Antibody Fv variants against a bacterial glyoxalase-family protein

The site on this bacterial glyoxalase/bleomycin resistance protein/dioxygenase posed a problem of mixed chemistry. Its helix, strand and loop surfaces offered polar side chains, backbone groups and scattered charges, with only a few hydrophobic residues, so a binder had to compensate for the water it displaced. All structures and binding changes here were predicted by computation, and none was observed in an experiment.

Target sequence: MKIEHFACQVADADAVASWYSQHLGFTVKRSGEAGYPMHFLLDQSGEVMIEFYTNPSIETPVYSAMNPLVFHIAFVCDDPETTTTRLCAAGAALVSGPDETAAGDKLAMLRDPWGLAIQLCQRATPML

Starting Fv: VH: QVQLQESGPGLVKPSETLSLTCTVSGFSVKSYALHWVRQAPGKGLEWLGVIDTGGRTDYNTPFTSRLTISVDTSKNQFSLKLSSVTAADTAVYYCARRDLDYFDHWGQGTLVTVSS VL: EIVLTQSPDFQSVTPKEKVTITCRASQSVLSNLHWYQQKPDQSPKLLIKHATTLESGIPSRFSGSGSGTDFTLTINSLEAEDAATYYCQQAFENPWTFGQGTKLEIK

Predicted starting complex, target first:
């Protein structure tokens, strides 16, 4: 088994897809039909997708009220300090870091403009 | 400094395979999605395909049966092969690096002529 | 596939004039649209990313506007070095596509 995608209900799937494409280099693989905003976004590896949709039949979580340790999406990052600055200028908010752990990993926790927790990871030894 | 440079034969016979190499410096081919784009003489730009950092390829629909994009990490190069070429494949071929969702660096281009 | 239609195909222009180039998409590309400049015998060069953001090192006389299906590249005071072909490009969905190009020549 390998992860194909995971999915998030969001208030504005079009705006979310645009932001992740512009600032994290995702590409839209497939979109929903008219009247159902939905986008499958490929990451830069081409191996994993995030599905963002705005389903009017389900409530959108208040992501900013969720502790980042409850749920977050973590990305491999070569320069957490520069990337944090750039994403915050693009409407993200810094939660913590960038900080170096005892193991030599540099980690930063942010929220995207919709409050979804995202983590930047520069591992001392790559795990993937 | 980031550089990309295309290389390969400038003349290819019809029905043969067009083969090009892009040599990069200033970055690793493993770290960026890498694209091929071509331009027929006097015409506009046409996207051919991409190889992602995970090695997954995606090709423009007309080329799915003829196009292969691959990477050689030991040489810091990526390549294009286009089989069964015709005169319609005569073009300047560019390699390009993607930053986020745009092409931030391009090679200088190489003209490939398909002629008997 | 998303078709991008530029207007005009060709324009003969005088230095110091304001030049406007349009790009219309066959369906919404949100703001995932970029502009490139290609001078004769050169590779394309990124001018504008994400419809409106000027690339570093590009002169401030260049600007971009629009979202969805209708986009505009503006050169506010044309200089002789701006004689080139200009392309819009969408990065919203695969296959990525370019407009047919707009060629600017100096009178």
């Amino acid at each position: 088994m390998k992860i194909e995608h995971f999915a998030c209900q969001v208030a504005d799937a079009d705006a979310v897809a645009s932001w992740y494409s512009q600032h994290l280099g995702f590409t839209v693989k497939r979109s929903g039909e008219a009247g159902y905003p939905m986008h499958f976004l490929l990451d830069q590896s081409g191996e994993v997708m995030i599905e963002f949709y705005t389903n009017p039949s389900i409530e959108t979580p208040v992501y900013s009220a969720m502790n980042p340790l409850v749920f977050h999406i973590a990305f491999v990052c070569d320069d957490p300090e520069t990337t944090t600055t750039r994403l915050c200028a693009a409407g993200a908010a810094l939660v913590s870091g960038p900080d170096e752990t005892a193991a030599g990993d540099k980690l930063a926790m942010l929220r995207d403009p919709w409050g979804l927790a995202i983590q930047l990871c520069q591992r001392a030894t790559p795990m993937l | 400094q980031v550089q990309l440079q295309e290389s390969g034969p400038g003349l290819v016979k019809p029905s043969e395979t067009l083969s090009l190499t892009c040599t990069v410096s200033g970055f690793s081919v493993k770290s960026y999605a890498l694209h091929w784009v071509r331009q027929a003489p006097g015409k506009g730009l046409e996207w051919l395909g991409v190889i992602d950092t995970g090695g997954r390829t995606d090709y423009n629909t007309p080329f799915t049966s003829r196009l292969t994009i691959s990477v050689d990490t030991s040489k810091n190069q990526f390549s294009l092969k286009l089989s069964s070429v015709t005169a319609a494949d005569t073009a300047v071929y560019y390699c390009a690096r993607r930053d986020l969702d745009y092409f931030d660096h391009w090679g200088q281009g190489t003209l490939v002529t398909v002629s008997s | 596939e998303i078709v991008l239609t530029q207007s005009p195909d060709f324009q003969s222009v005088t230095p110091k004039e304001k030049v406007t180039i349009t790009c219309r998409a066959s369906q919404s590309v949100l703001s995932n649209l970029h502009w490139y400049q290609q001078k004769p015998d050169q590779s394309p060069k990124l001018l504008i990313k994400h419809a409106t953001t000027l690339e570093s090192g590009i002169p401030s006389r260049f600007s971009g506007s629009g979202s969805g299906t209708d986009f505009t590249l503006t050169i506010n005071s044309l200089e002789a070095e701006d004689a080139a072909t200009y392309y819009c490009q969408q990065a919203f969905e695969n296959p990525w596509t370019f407009g047919q190009g707009t060629k600017l020549e100096i009178k």

Numbering is sequential along each chain. Binder residues are marked VH or VL, and unmarked residues belong to the target. The starting Fv served as the initial running best.

The first candidate, VH Thr53Tyr with VH Arg56Leu, was predicted to render the binder far less potent. In CDR-H2, the threonine had hydrogen-bonded to the Gln44 backbone, and the arginine had rested against Gly46. No reliable pose emerged to show what their replacements did.

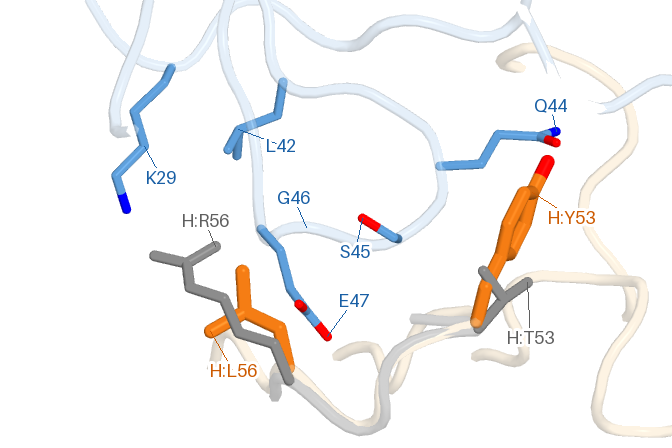
VH Arg56Leu and VH Thr53Tyr are overlaid on the earlier pose near Gln44 and Gly46, with old side chains gray, new ones orange and target residues blue. In every panel, a dashed line is a polar contact in that particular model; a bond that most other predictions lack is treated as absent in the text.

Versus the running best, VH Asp52Asn with VH Leu100Ile was predicted to bind far worse. The aspartate had lain along Gln44 to Gly46, while the CDR-H3 leucine had covered Gln22 to Gly25 and Arg86. Both mutations roughly preserved size, yet the candidate could not be placed with confidence, leaving the cause unclear.

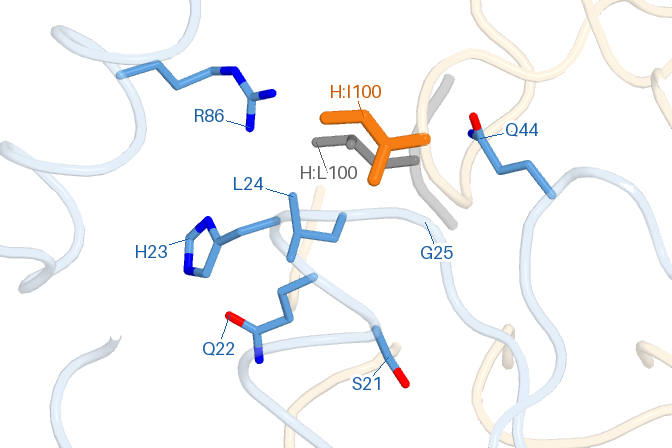
VH Leu100Ile is shown with Gln22, His23, Leu24 and Arg86.

Against the target, VH Arg56Ser, VH Arg98Leu and VL Leu30Asn made for a far worse predicted binder. They removed two positive charges, one barely reaching Gly25, Thr27 and Gln44, and replaced a leucine lying against Asp14 and Ser18. The pose was too uncertain to explain the loss.

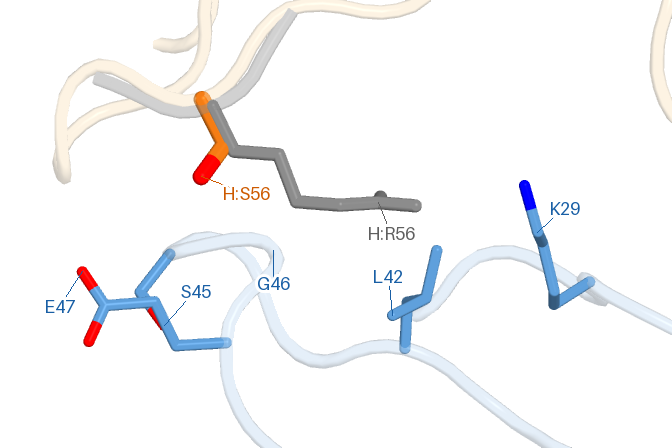
VH Arg56Ser is overlaid on the earlier pose beside Gly46 and Glu47.

For VH Asp58Ile, VL Phe92Ile and VL Glu93Asp, the predicted outcome was a large loss of affinity. No dependable pose was found. Giving up the VH Asp58 salt bridge to Lys29, or the aromatic packing on Val28 and His39, may have contributed; the glutamate had only grazed Val28.

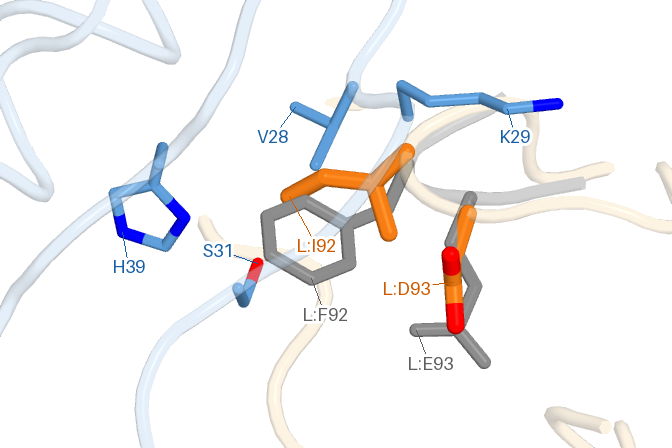
VL Phe92Ile and VL Glu93Asp are overlaid on the earlier pose near Val28 and His39.

Computed against the running best, VH Asp52Phe with VH Leu100Lys came out positive for binding, and both were carried forward. The phenylalanine kept the contacts from Gln44 to Gly46 and also reached Thr27 and Leu42. The lysine lost Leu24 and Gly25 and brought a like charge near Arg86. Elsewhere, VH Arg98 gained hydrogen bonds to Thr27 and the Gly25 and Phe26 backbones, while VL Trp96 left Thr27. The added packing and bonds plausibly outweighed the repulsion.

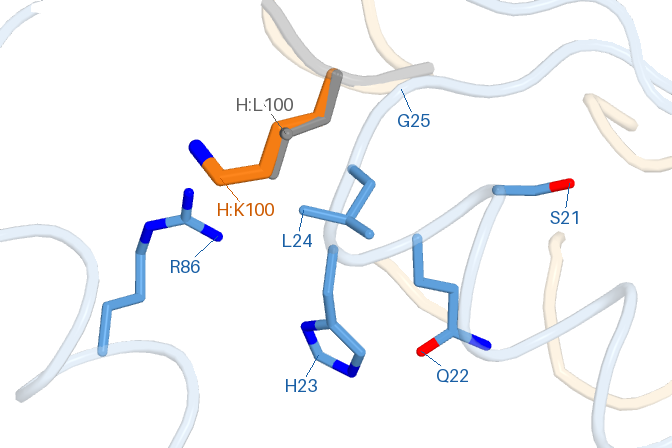
VH Leu100Lys is shown with Gln22, His23 and Arg86.

Introducing VH Thr53His and VL Asn32Gln brought a steep decline in predicted binding. The histidine still bonded to Gln44, but the longer glutamine, while holding Ser18, traded Gln22 for Ser21. VL Ser31 and VH Lys100 also lost Gln22, suggesting a loosened hold on the helix.

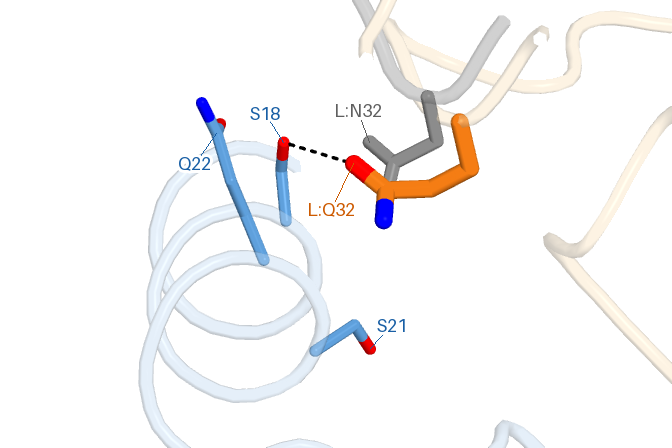
VL Asn32Gln is shown with Ser18, Ser21 and Gln22.

VH Arg98Leu with VH Lys100Ala rendered the modelled binder far less potent. Leucine could not replace the arginine's hydrogen bonds to Gly25, Phe26 and Thr27, and alanine only brushed the target where lysine had packed. CDR-H3 thus appeared to lose both polar anchoring and bulk.

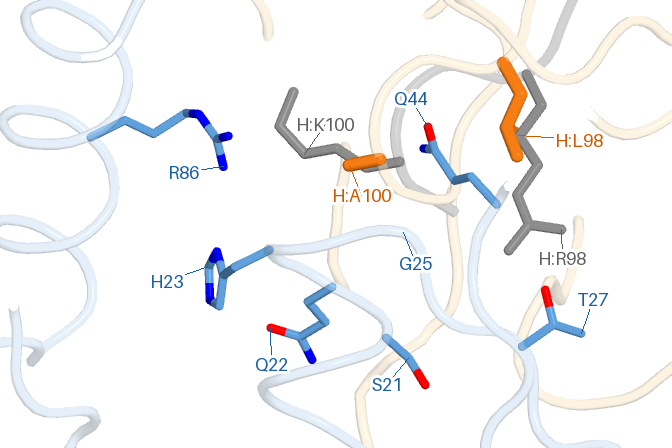
VH Lys100Ala and VH Arg98Leu are shown with Gln22, Gly25, Thr27 and Arg86.

Compared with the running best, the candidate bearing VH Phe52Gln, VH Lys100Asp and VL Asn32Gln was expected to bind far worse. An aspartate might have complemented Arg86, but no trustworthy pose supported this. Losing the ring against Thr27 and Leu42, or the asparagine's bonds to the helix, could have mattered more.

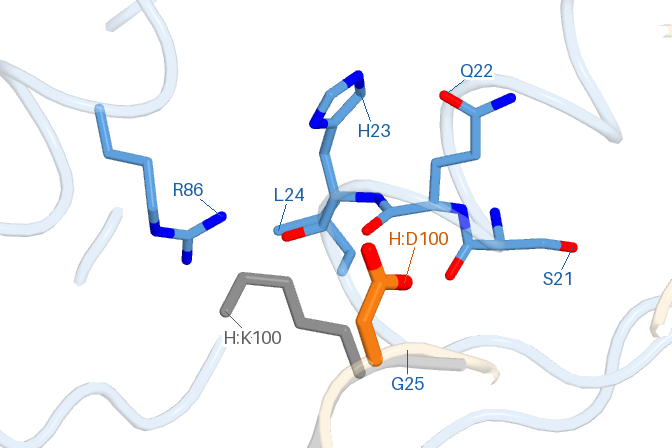
VH Lys100Asp is overlaid on the earlier pose near His23 and Arg86.

VL His50Gln with VL Asn94Met made for essentially unchanged predicted binding, and neither was kept. The glutamine added a hydrogen bond to the Gln22 backbone. The methionine reproduced the asparagine's packing on Thr27 and its backbone pairing with Val28, a bond that uses no side-chain atoms.

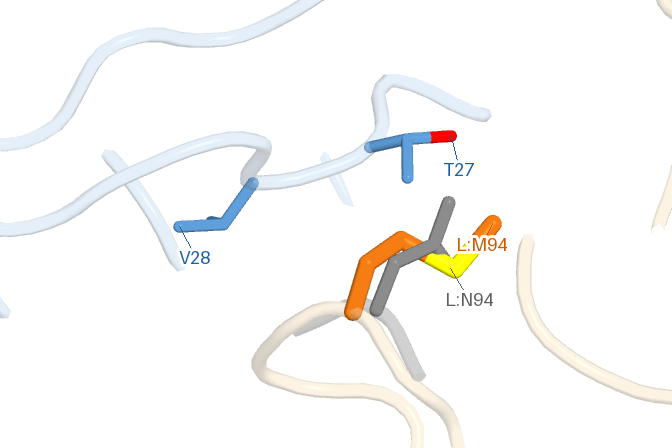
VL Asn94Met is shown with Thr27 and Val28.

For VH Ala33Asp, VH Arg56Ser and VH Lys100Leu, the prediction was a gain of affinity, and this candidate became the running best. The aspartate settled against Gln44, the serine hydrogen-bonded to the Gly46 backbone, and the leucine recovered Leu24, although VL Asn94 lost its bond to Val28. Removing positive charges near Lys2 and Arg86 probably helped.

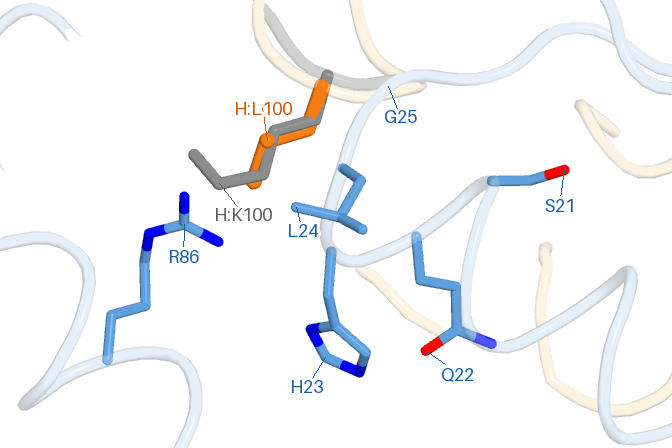
VH Lys100Leu is shown with His23, Leu24 and Arg86.

The computed effect of VH Asp33Ser, VH Thr53Ile and VH Leu100Lys was strongly negative for binding. Serine scarcely reached Gln44, isoleucine lacked the hydroxyl that had bonded to that residue's backbone, and VH Gly54 lost its bond to Ser45. Lysine again faced Arg86, but it had appeared in an improved candidate before, so the weakened loop contacts likely shared responsibility.

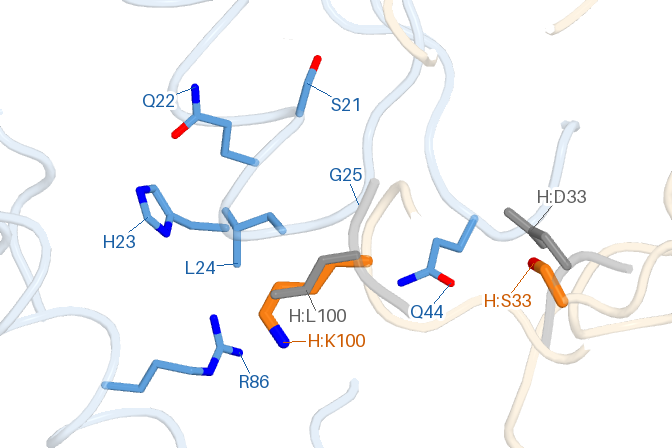
VH Leu100Lys and VH Asp33Ser are shown with His23, Gln44 and Arg86.

Introducing VH Phe52Thr and VH Asp58Gln gave a sharp decline in predicted binding. The candidate had no convincing pose. Threonine was presumably too small to span Thr27, Leu42 and the loop, and neutral glutamine could not form a salt bridge with Lys29.

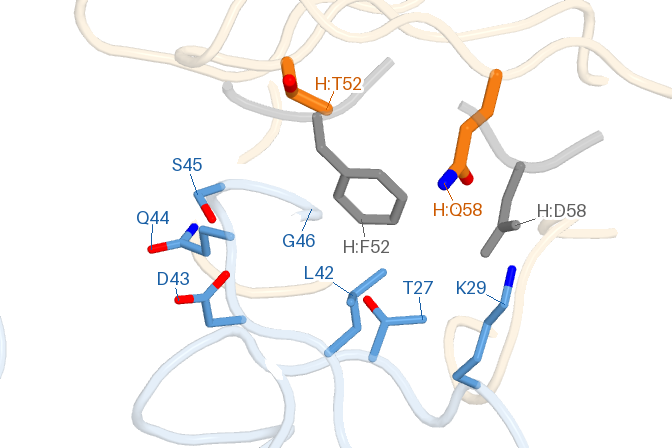
VH Phe52Thr and VH Asp58Gln are shown with Thr27, Lys29 and Leu42.

VH Leu100Thr with VL His50Gln was predicted to leave the binder far less potent. Both new residues hydrogen-bonded to the Gln22 backbone, but threonine packed only against His23, where leucine had also covered Gln22, Leu24 and Arg86. Since the VL mutation had been tolerated in an earlier pairing, the lost leucine packing seemed the likelier cause.

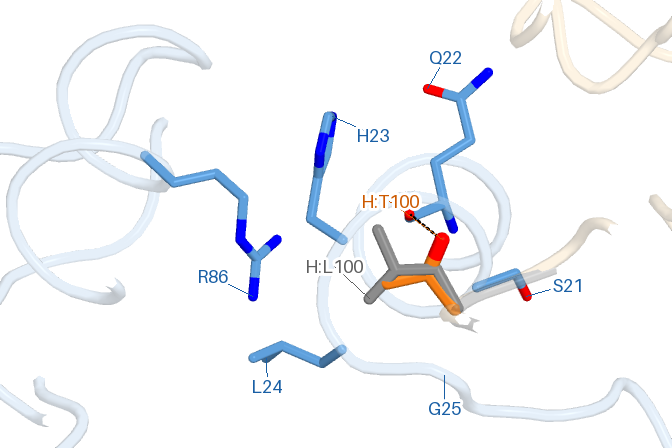
VH Leu100Thr is shown with Gln22, His23, Leu24 and Arg86.

Versus the running best, VH Ser31Gly with VH Ser56Thr was predicted to bind about equally well and was not adopted. Glycine kept the bond to Gln44, which came from the binder's backbone, and threonine bonded to Gly46 as serine had.

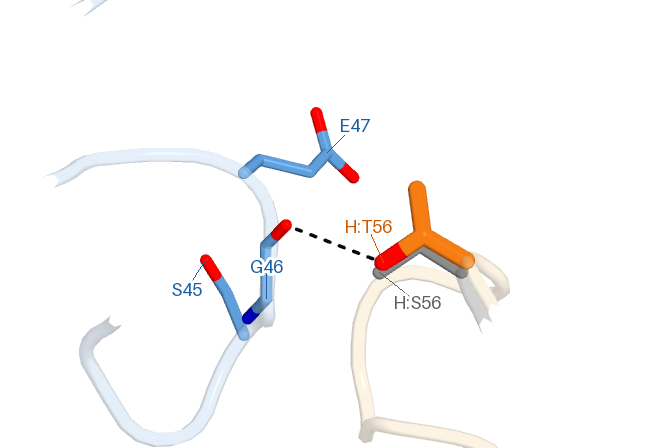
VH Ser56Thr is shown with Ser45, Gly46 and Glu47.

Against the target, VH Asp33Ala with VL Asn94Leu made for a better predicted binder, and both were kept. Alanine gave up the Gln44 contact, but the CDR-L3 leucine lay against Thr27 and restored backbone pairing with Val28. VL Glu93 gained a hydrogen bond to the target's Ser31, and VH Leu100 reached Gly25. Closer seating on the strand may have helped, though methionine had made the leucine's contacts earlier without a gain.

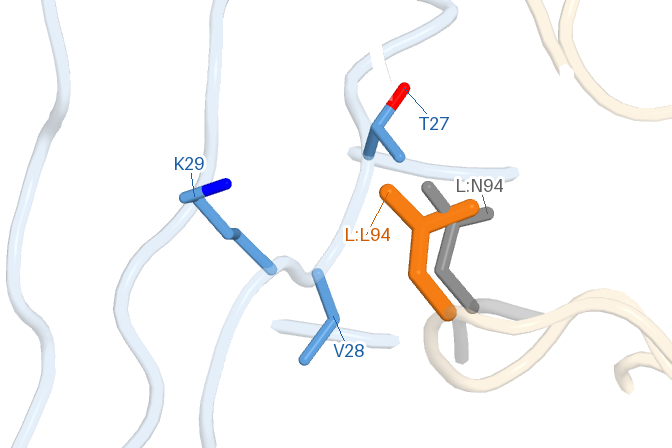
VL Asn94Leu is shown with Thr27, Val28 and Lys29.

This candidate was the best overall and was predicted to bind far better than the start, with a confidently modelled interface. Its net mutations were VH Asp52Phe, VH Arg56Ser and VL Asn94Leu.

Final Fv: VH: QVQLQESGPGLVKPSETLSLTCTVSGFSVKSYALHWVRQAPGKGLEWLGVIFTGGSTDYNTPFTSRLTISVDTSKNQFSLKLSSVTAADTAVYYCARRDLDYFDHWGQGTLVTVSS VL: EIVLTQSPDFQSVTPKEKVTITCRASQSVLSNLHWYQQKPDQSPKLLIKHATTLESGIPSRFSGSGSGTDFTLTINSLEAEDAATYYCQQAFELPWTFGQGTKLEIK

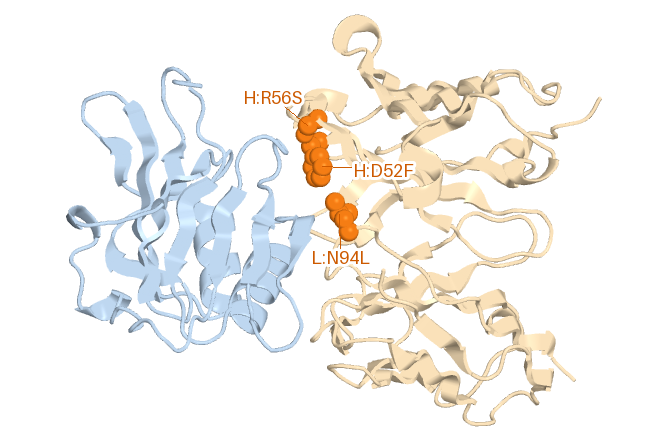
The final complex is shown with the target pale blue, the binder pale orange and side chains that differ from the start as orange spheres.

Because mutations always came in groups, preferences at single positions remained inferences. At the Gln44 to Gly46 loop, the predictions favored an aromatic VH Phe52 extending to Thr27 and Leu42, with small hydroxyl residues bonding to the backbone: threonine at VH 53 and serine or threonine at VH 56. Around the strand, they favored acidic VH Asp58 opposite Lys29, VH Arg98 donating hydrogen bonds, and hydrophobic VL Leu94 on Thr27, with VL Phe92 on nearby His39. At the helix, they favored nonpolar VH Leu100 across Gln22 to Gly25 and the short amide of VL Asn32 bridging Ser18 and Gln22. They argued against larger residues at VH 53, small or polar replacements at VH 52 and VH 100, removing the charges at VH 58 and VH 98, and, more tentatively, positive charge beside Lys2 or Arg86.